The starting design is a 67-residue minibinder whose two helices lie against a helical face of the target, a rubrerythrin diiron-binding domain-containing protein from the Parcubacteria group.

Target: MKNAMDEREYQFYIADQLAKNEDKLSELYALYGEKFTFMKKFWDELTEDELGHGAWVRTLRKKIEDGTVQFGEHRFNKDLLEDFYKNVQLQIFEAEKEISLVDALRNAVKMEQTMIEKRFFDVFKGDSVELEILLLALRYSTENHLKTVADRYKSEIGEMGQGIAAQTA

Starting design: MRRSRRRLRRLIQRLADELFDELFRAAQEMERDGNPGNPPFTRRQLVRRFLRRFSRLMNYFRRRRRD

Folding the sequences together gives this model.
Amino acid sequence: MKNAMDEREYQFYIADQLAKNEDKLSELYALYGEKFTFMKKFWDELTEDELGHGAWVRTLRKKIEDGTVQFGEHRFNKDLLEDFYKNVQLQIFEAEKEISLVDALRNAVKMEQTMIEKRFFDVFKGDSVELEILLLALRYSTENHLKTVADRYKSEIGEMGQGIAAQTA
Amino acid sequence: MRRSRRRLRRLIQRLADELFDELFRAAQEMERDGNPGNPPFTRRQLVRRFLRRFSRLMNYFRRRRRD
Repeated sequence: MKNAMDEREYQFYIADQLAKNEDKLSELYALYGEKFTFMKKFWDELTEDELGHGAWVRTLRKKIEDGTVQFGEHRFNKDLLEDFYKNVQLQIFEAEKEISLVDALRNAVKMEQTMIEKRFFDVFKGDSVELEILLLALRYSTENHLKTVADRYKSEIGEMGQGIAAQTA
Repeated sequence: MRRSRRRLRRLIQRLADELFDELFRAAQEMERDGNPGNPPFTRRQLVRRFLRRFSRLMNYFRRRRRD
């Protein structure tokens, strides 16, 4: 008979996985900053912001340790969080080989959008105020990142279209 | 390089701990005081103010690391 994780072990596991996800995303953006040095400031700011997200989640872990924050075993989708981590690892592996700026921006849009679409940071009924505040901070920052990377992606595609039109004109 | 990034991570963690404690207290006080007449901030506004403050502090330390 397989034992279920108790609620405390589950809570620590979720917090650790959330922090790992943000740290791994920081690694991806740092790699993009190394590959696209003409945009290093853009990628480094994202990198440092994701380190901040990891730190925010580690503050949550401390609140779990002291009993301020609790949540049930189905509050977060463990498999979706693990899949996100694996996907970021795959993107790092692919980027270490070769990647264009357009593809890096598209991947960044995908990563930020996935966290929103899969509801990683949605607030649900029964959430403590501390959990709600942390999730709101993560969600709003992620939404801002999505806008930032999506706007740059659209600008980059538009510049490609402008370059093509100039050639044909 | 690793030592510099490790120090940055520790600084970020200290800032997060301090600012989130302030944020958590403010949110708890807002919930307890549940004044329907004139609440000074919604939780969303409180969080957005926190995000701007955290960003400003991160930018400040980012610039000093380059110098």

Helix 1 runs along target L51, A55, T59 and K63 and reaches I133. Helix 2 covers target W56, A137 and Y140, and its final arginines pair with target E48. All structures and binding effects here are computed predictions and may be mistaken. Changes always name binder residues.

## Variant 1

Problem: What does A16→G + D21→G + R43→Y do to the starting design?

Solution: It ranks lower. Binder G16 only grazes target A55, G21 loses the salt bridge to target K63, and Y43 trades a salt bridge with target E132 for packing on V129 and I133. The glycines may also loosen helix 1.

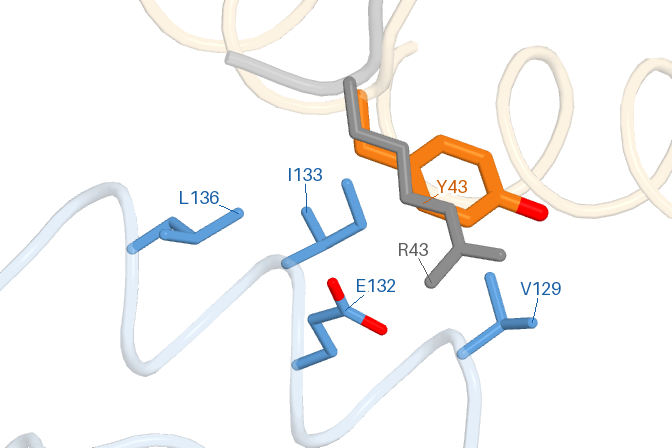
R43→Y near target V129, E132 and I133, with the old side chain gray, the new one orange and target residues blue. Throughout, dashed lines are the polar contacts of just the one model drawn; the text follows the consensus of the predictions, so the two can differ.

## Variant 2

Problem: How does E31→D + L51→S fare?

Solution: It comes out behind in the prediction. Binder L51 lies against target W56, A137 and Y140, while the small, polar serine reaches only Y140, probably leaving a hydrophobic patch underfilled. Position 31 skims target V129 either way.

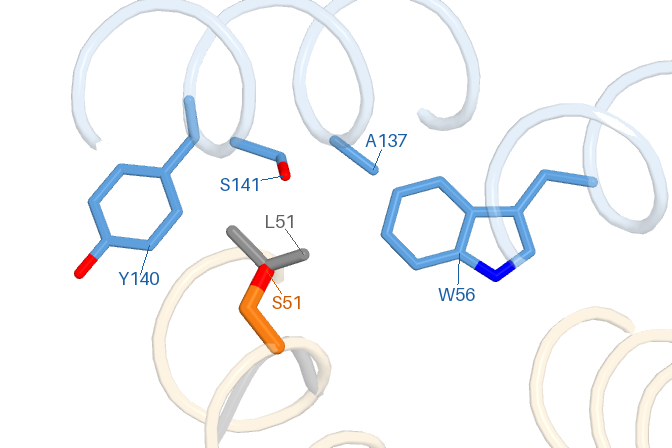
L51→S beside target W56, A137 and Y140.

## Variant 3

Problem: What follows from R5→H + R62→Q?

Solution: The ranking is about the same, and neither change is kept. Binder H5 drops the hydrogen bond to target S26, and Q62 touches target E48 without a salt bridge. These outlying polar links seem dispensable here.

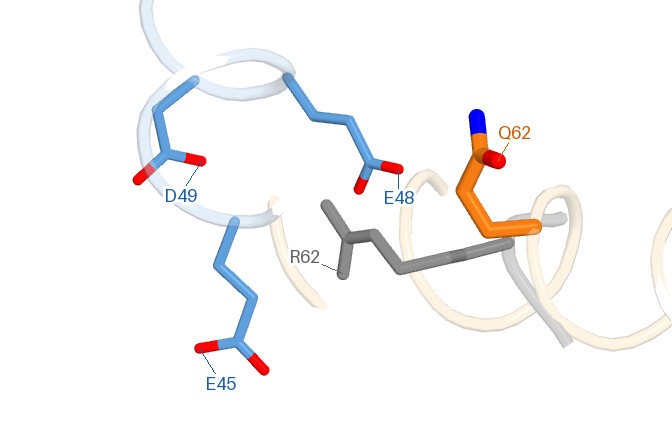
R62→Q near target E45, E48 and D49.

## Variant 4

Problem: What is the effect of A16→S + R43→Y?

Solution: The pair is predicted to improve binding and becomes the best design so far. Binder S16 keeps alanine's contact with target A55, adds W56, and hydrogen-bonds to T59 and the A55 backbone. Y43 rests on target E132 without arginine's salt bridge. The small hydroxyl plausibly suits this close approach, though neither change is tested alone.

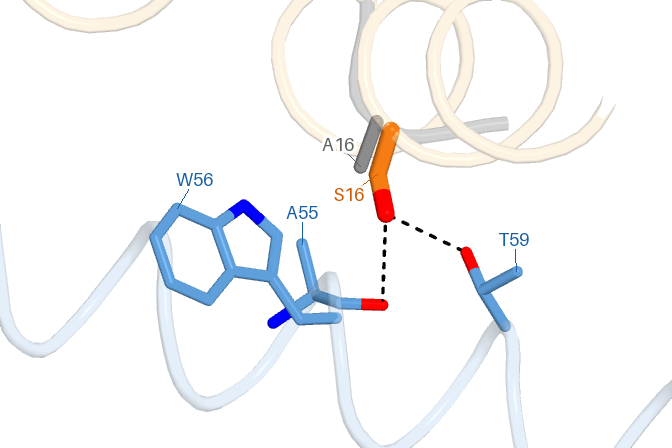
A16→S beside target A55, W56 and T59.

## Variant 5

Problem: How does S16→D + F24→H + E31→V compare with variant 4?

Solution: It ranks far lower, with no reliable placement on the target. Aspartate would put a charge in serine's snug site, and histidine would bring polarity where binder F24 meets target I133 and L134. Either could be responsible, and V31 may contribute.

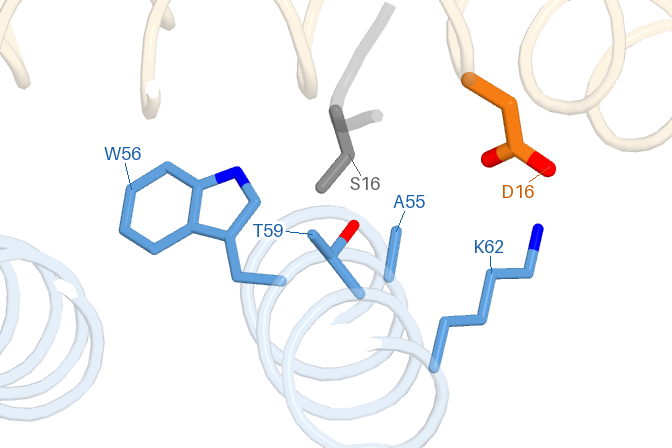
S16→D laid onto the earlier design's pose, near target A55, W56 and T59.

## Variant 6

Problem: What happens with R48→W + L51→M + M58→L?

Solution: Together they are predicted to impair binding. Binder W48 loses arginine's contact with target Y140, and L58 makes no lasting contact. M51 touches target Y140 and S141 but leaves W56 and A137, suggesting that branched leucine fits this patch better.

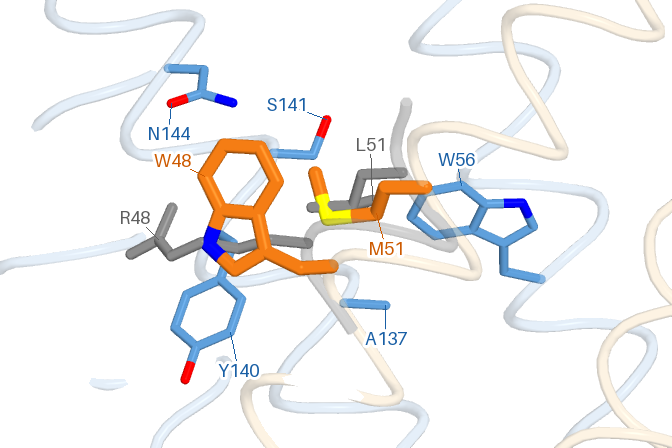
L51→M and R48→W near target W56, A137, Y140 and S141.

## Variant 7

Problem: Where does F20→R + R62→I rank?

Solution: It falls far behind in the prediction, and its position on the target is uncertain. Binder R62 had paired with target E45 and E48, but variant 3 tolerates losing its charge. The likelier cause is arginine replacing binder F20 among the hydrophobic target residues W56, I133, L134 and A137.

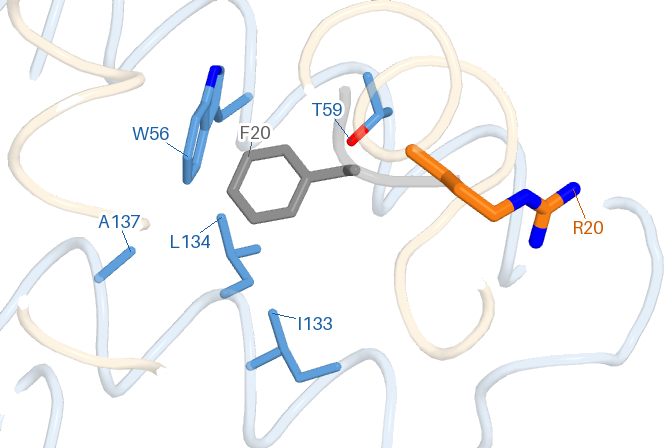
F20→R near target W56, T59, I133 and L134.

## Variant 8

Problem: What does R9→Q + F24→L + Y43→R do?

Solution: The variant ranks lower. Binder L24 keeps target E130 but loses phenylalanine's reach to K63, I133 and L134, and binder Q28 loses its hydrogen bond. Those losses apparently outweigh Q9 settling on target L51 and R43 regaining its salt bridge to target E132.

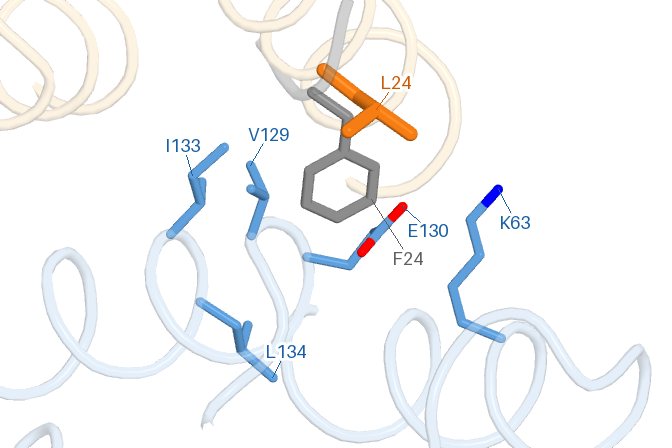
F24→L near target K63, E130, I133 and L134.

## Variant 9

Problem: How does Q13→R + Q28→E perform?

Solution: It is predicted to impair binding severely. Binder Q13 had hydrogen-bonded to target T59 and the A55 backbone, and Q28 to target E130. Now R13 sits near target R58 and E28 near target E130, so like charges probably repel where neutral amides made bonds.

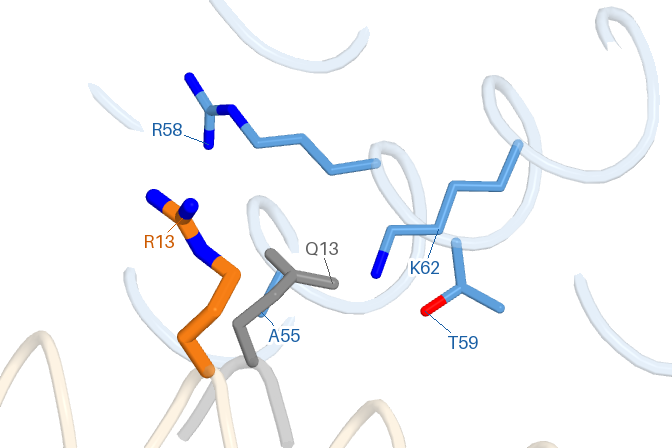
Q13→R beside target A55, R58 and T59.

## Variant 10

Problem: What comes of F24→K + Y43→H?

Solution: This pair comes out behind in the prediction. Binder K24 forms a salt bridge with target E130, and H43 hydrogen-bonds to target E132. However, the ring's packing on target K63, I133 and L134 disappears, as does binder Q28's hydrogen bond. The new polar links seem insufficient compensation.

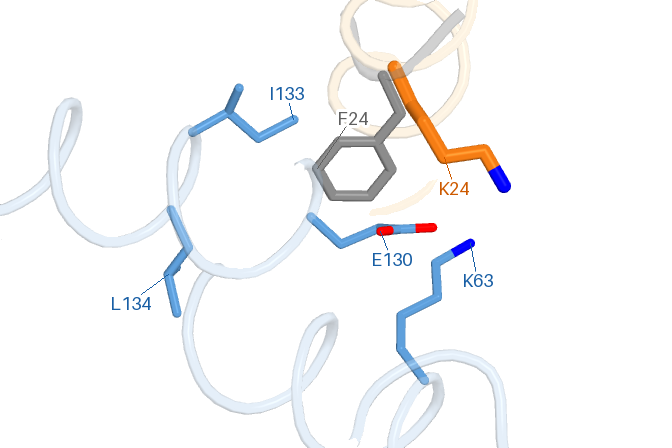
F24→K near target K63, E130, I133 and L134.

## Variant 11

Problem: How does F20→Y + L23→I + E31→H turn out?

Solution: It ranks much lower. Binder Y20 hydrogen-bonds to the backbone of target E130 and leaves W56, I133 and A137, while binder F24 loses target K63, I133 and L134. The hydroxyl may draw one ring aside and displace the other. I23 still touches target I133, and H31 loses target V129.

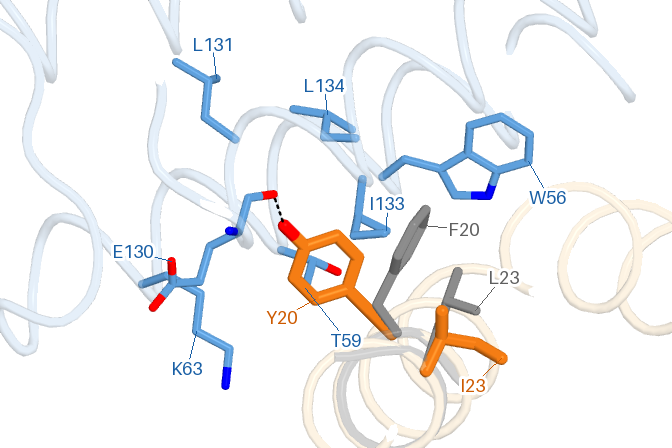
F20→Y and L23→I near target W56, E130, I133 and L134.

## Variant 12

Problem: What is predicted for I12→L + S16→G?

Solution: The variant drops far behind, with no dependable binding arrangement. Binder I12 had only brushed the target, whereas glycine at 16 removes the hydroxyl serving target A55 and T59 and favors a helix less. That makes G16 the stronger suspect, without clearing L12.

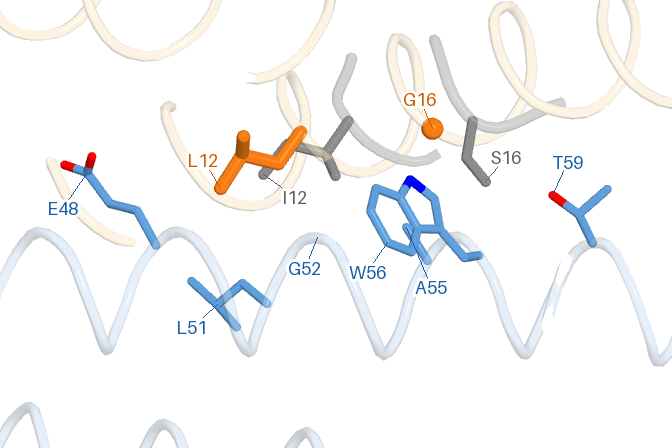
S16→G and I12→L along target L51, A55, W56 and T59.

## Variant 13

Problem: What results from F20→T + L23→Y + F24→D?

Solution: These changes rank far lower, and the binder cannot be placed with confidence. All three original side chains lie against target I133. Smaller, polar replacements for both phenylalanines probably dismantle this hydrophobic cluster, and binder D24 could also repel target E130.

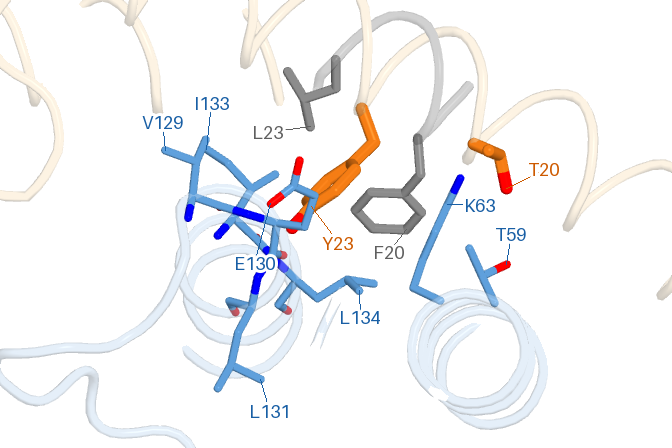
L23→Y and F20→T laid onto the earlier design's pose, near target T59, E130, I133 and L134.

## Variant 14

Problem: How does the design respond to F20→W + F24→Y?

Solution: The pair is predicted to impair binding. Binder W20 keeps phenylalanine's partners, but Y24 loses target L134. Nearby, binder S16 loses target W56 and binder F50 loses target A137. The larger rings may crowd their neighbors, although the contact changes are modest.

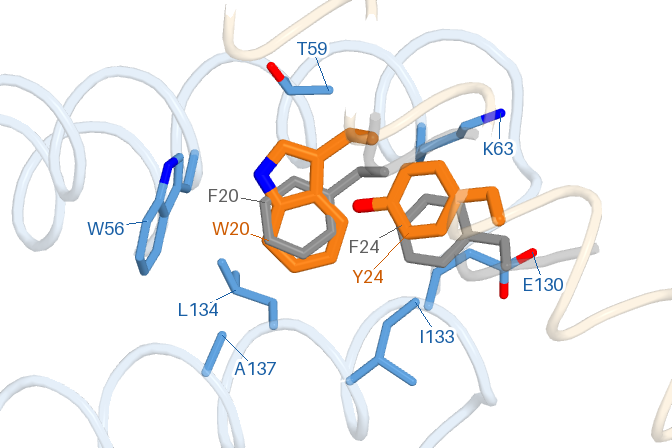
F20→W and F24→Y near target W56, K63, I133 and L134.

## Variant 15

Problem: What does I12→M + F20→L + F54→W bring?

Solution: It comes out ahead in the prediction and replaces variant 4 as the best design so far. Binder M12 packs against target E48 and L51, where isoleucine made only glancing contact. W54 presents a broader ring to the same target G52 and W56. L20 keeps target W56 and T59 but gives up I133, L134 and A137. Better filling at 12 and 54 may explain the gain, but no change is isolated.

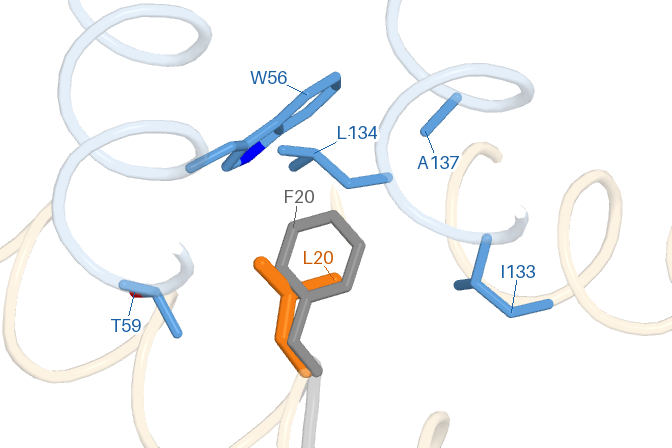
F20→L near target W56, T59, I133 and L134.

## Variant 16

Problem: How does R9→M + D21→E + A26→I compare with variant 15?

Solution: It ranks about level, so variant 15 stays. Binder M9 touches target L51, shedding both a salt bridge to target D23 and a like-charge approach to R58, effects that may cancel. E21 preserves the salt bridge with target K63, and position 26 remains out of steady contact.

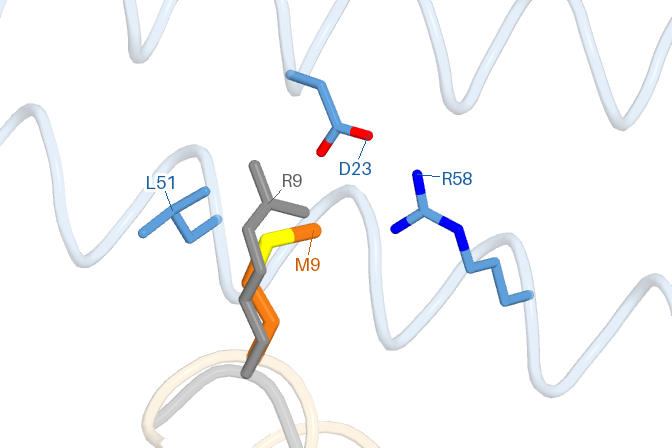
R9→M near target D23, L51 and R58.

## Variant 17

Problem: What happens with V47→L + W54→L + R62→H?

Solution: It is predicted to impair binding greatly, and no trustworthy pose emerges. Binder V47 had nestled among target I133, L136, A137 and Y140, where leucine may be too long. L54 would offer target G52 and W56 less surface, and H62 would probably forfeit the salt bridge to target E48.

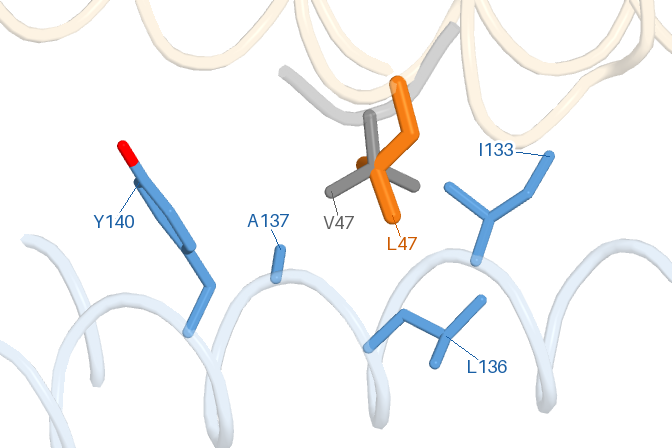
V47→L beside target I133, L136, A137 and Y140.

## What the target wants

The best design overall is variant 15, carrying I12→M + A16→S + F20→L + R43→Y + F54→W. It ranks far higher than the start, and its interface is predicted with confidence.

Final design: MRRSRRRLRRLMQRLSDELLDELFRAAQEMERDGNPGNPPFTYRQLVRRFLRRWSRLMNYFRRRRRD

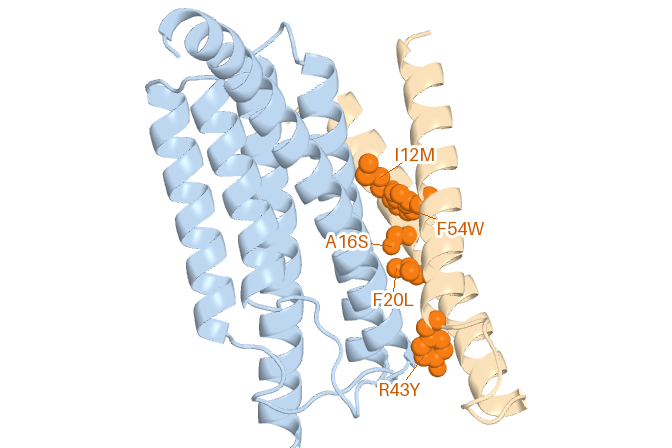
The final complex, with the target pale blue, the binder pale orange and side chains that differ from the start as orange spheres.

The predictions favor hydrophobic cover over target W56, I133, A137 and Y140, though every inference rests on combined changes. On the binder, that means leucine or phenylalanine at 20, phenylalanine at 24, leucine at 23 and 51, valine at 47, and aromatic rings at 50 and 54. Methionine at 12 and tyrosine at 43 extend the packing at either end.

Beside target A55 and T59, the favored binder residues are a small serine at 16 and a neutral glutamine at 13. Glutamine at 28 suits target E130, and acidic residues at 17 and 21 complement target K62 and K63. Binder positions 5, 9, 26 and 62 appear more forgiving.

The predictions discourage glycine or aspartate at binder position 16, polar or bulkier residues at 20, replacing the phenylalanine at 24, and serine or methionine at 51. They also argue against placing like charges beside target R58 and E130, and against trading hydrophobic packing for an extra salt bridge.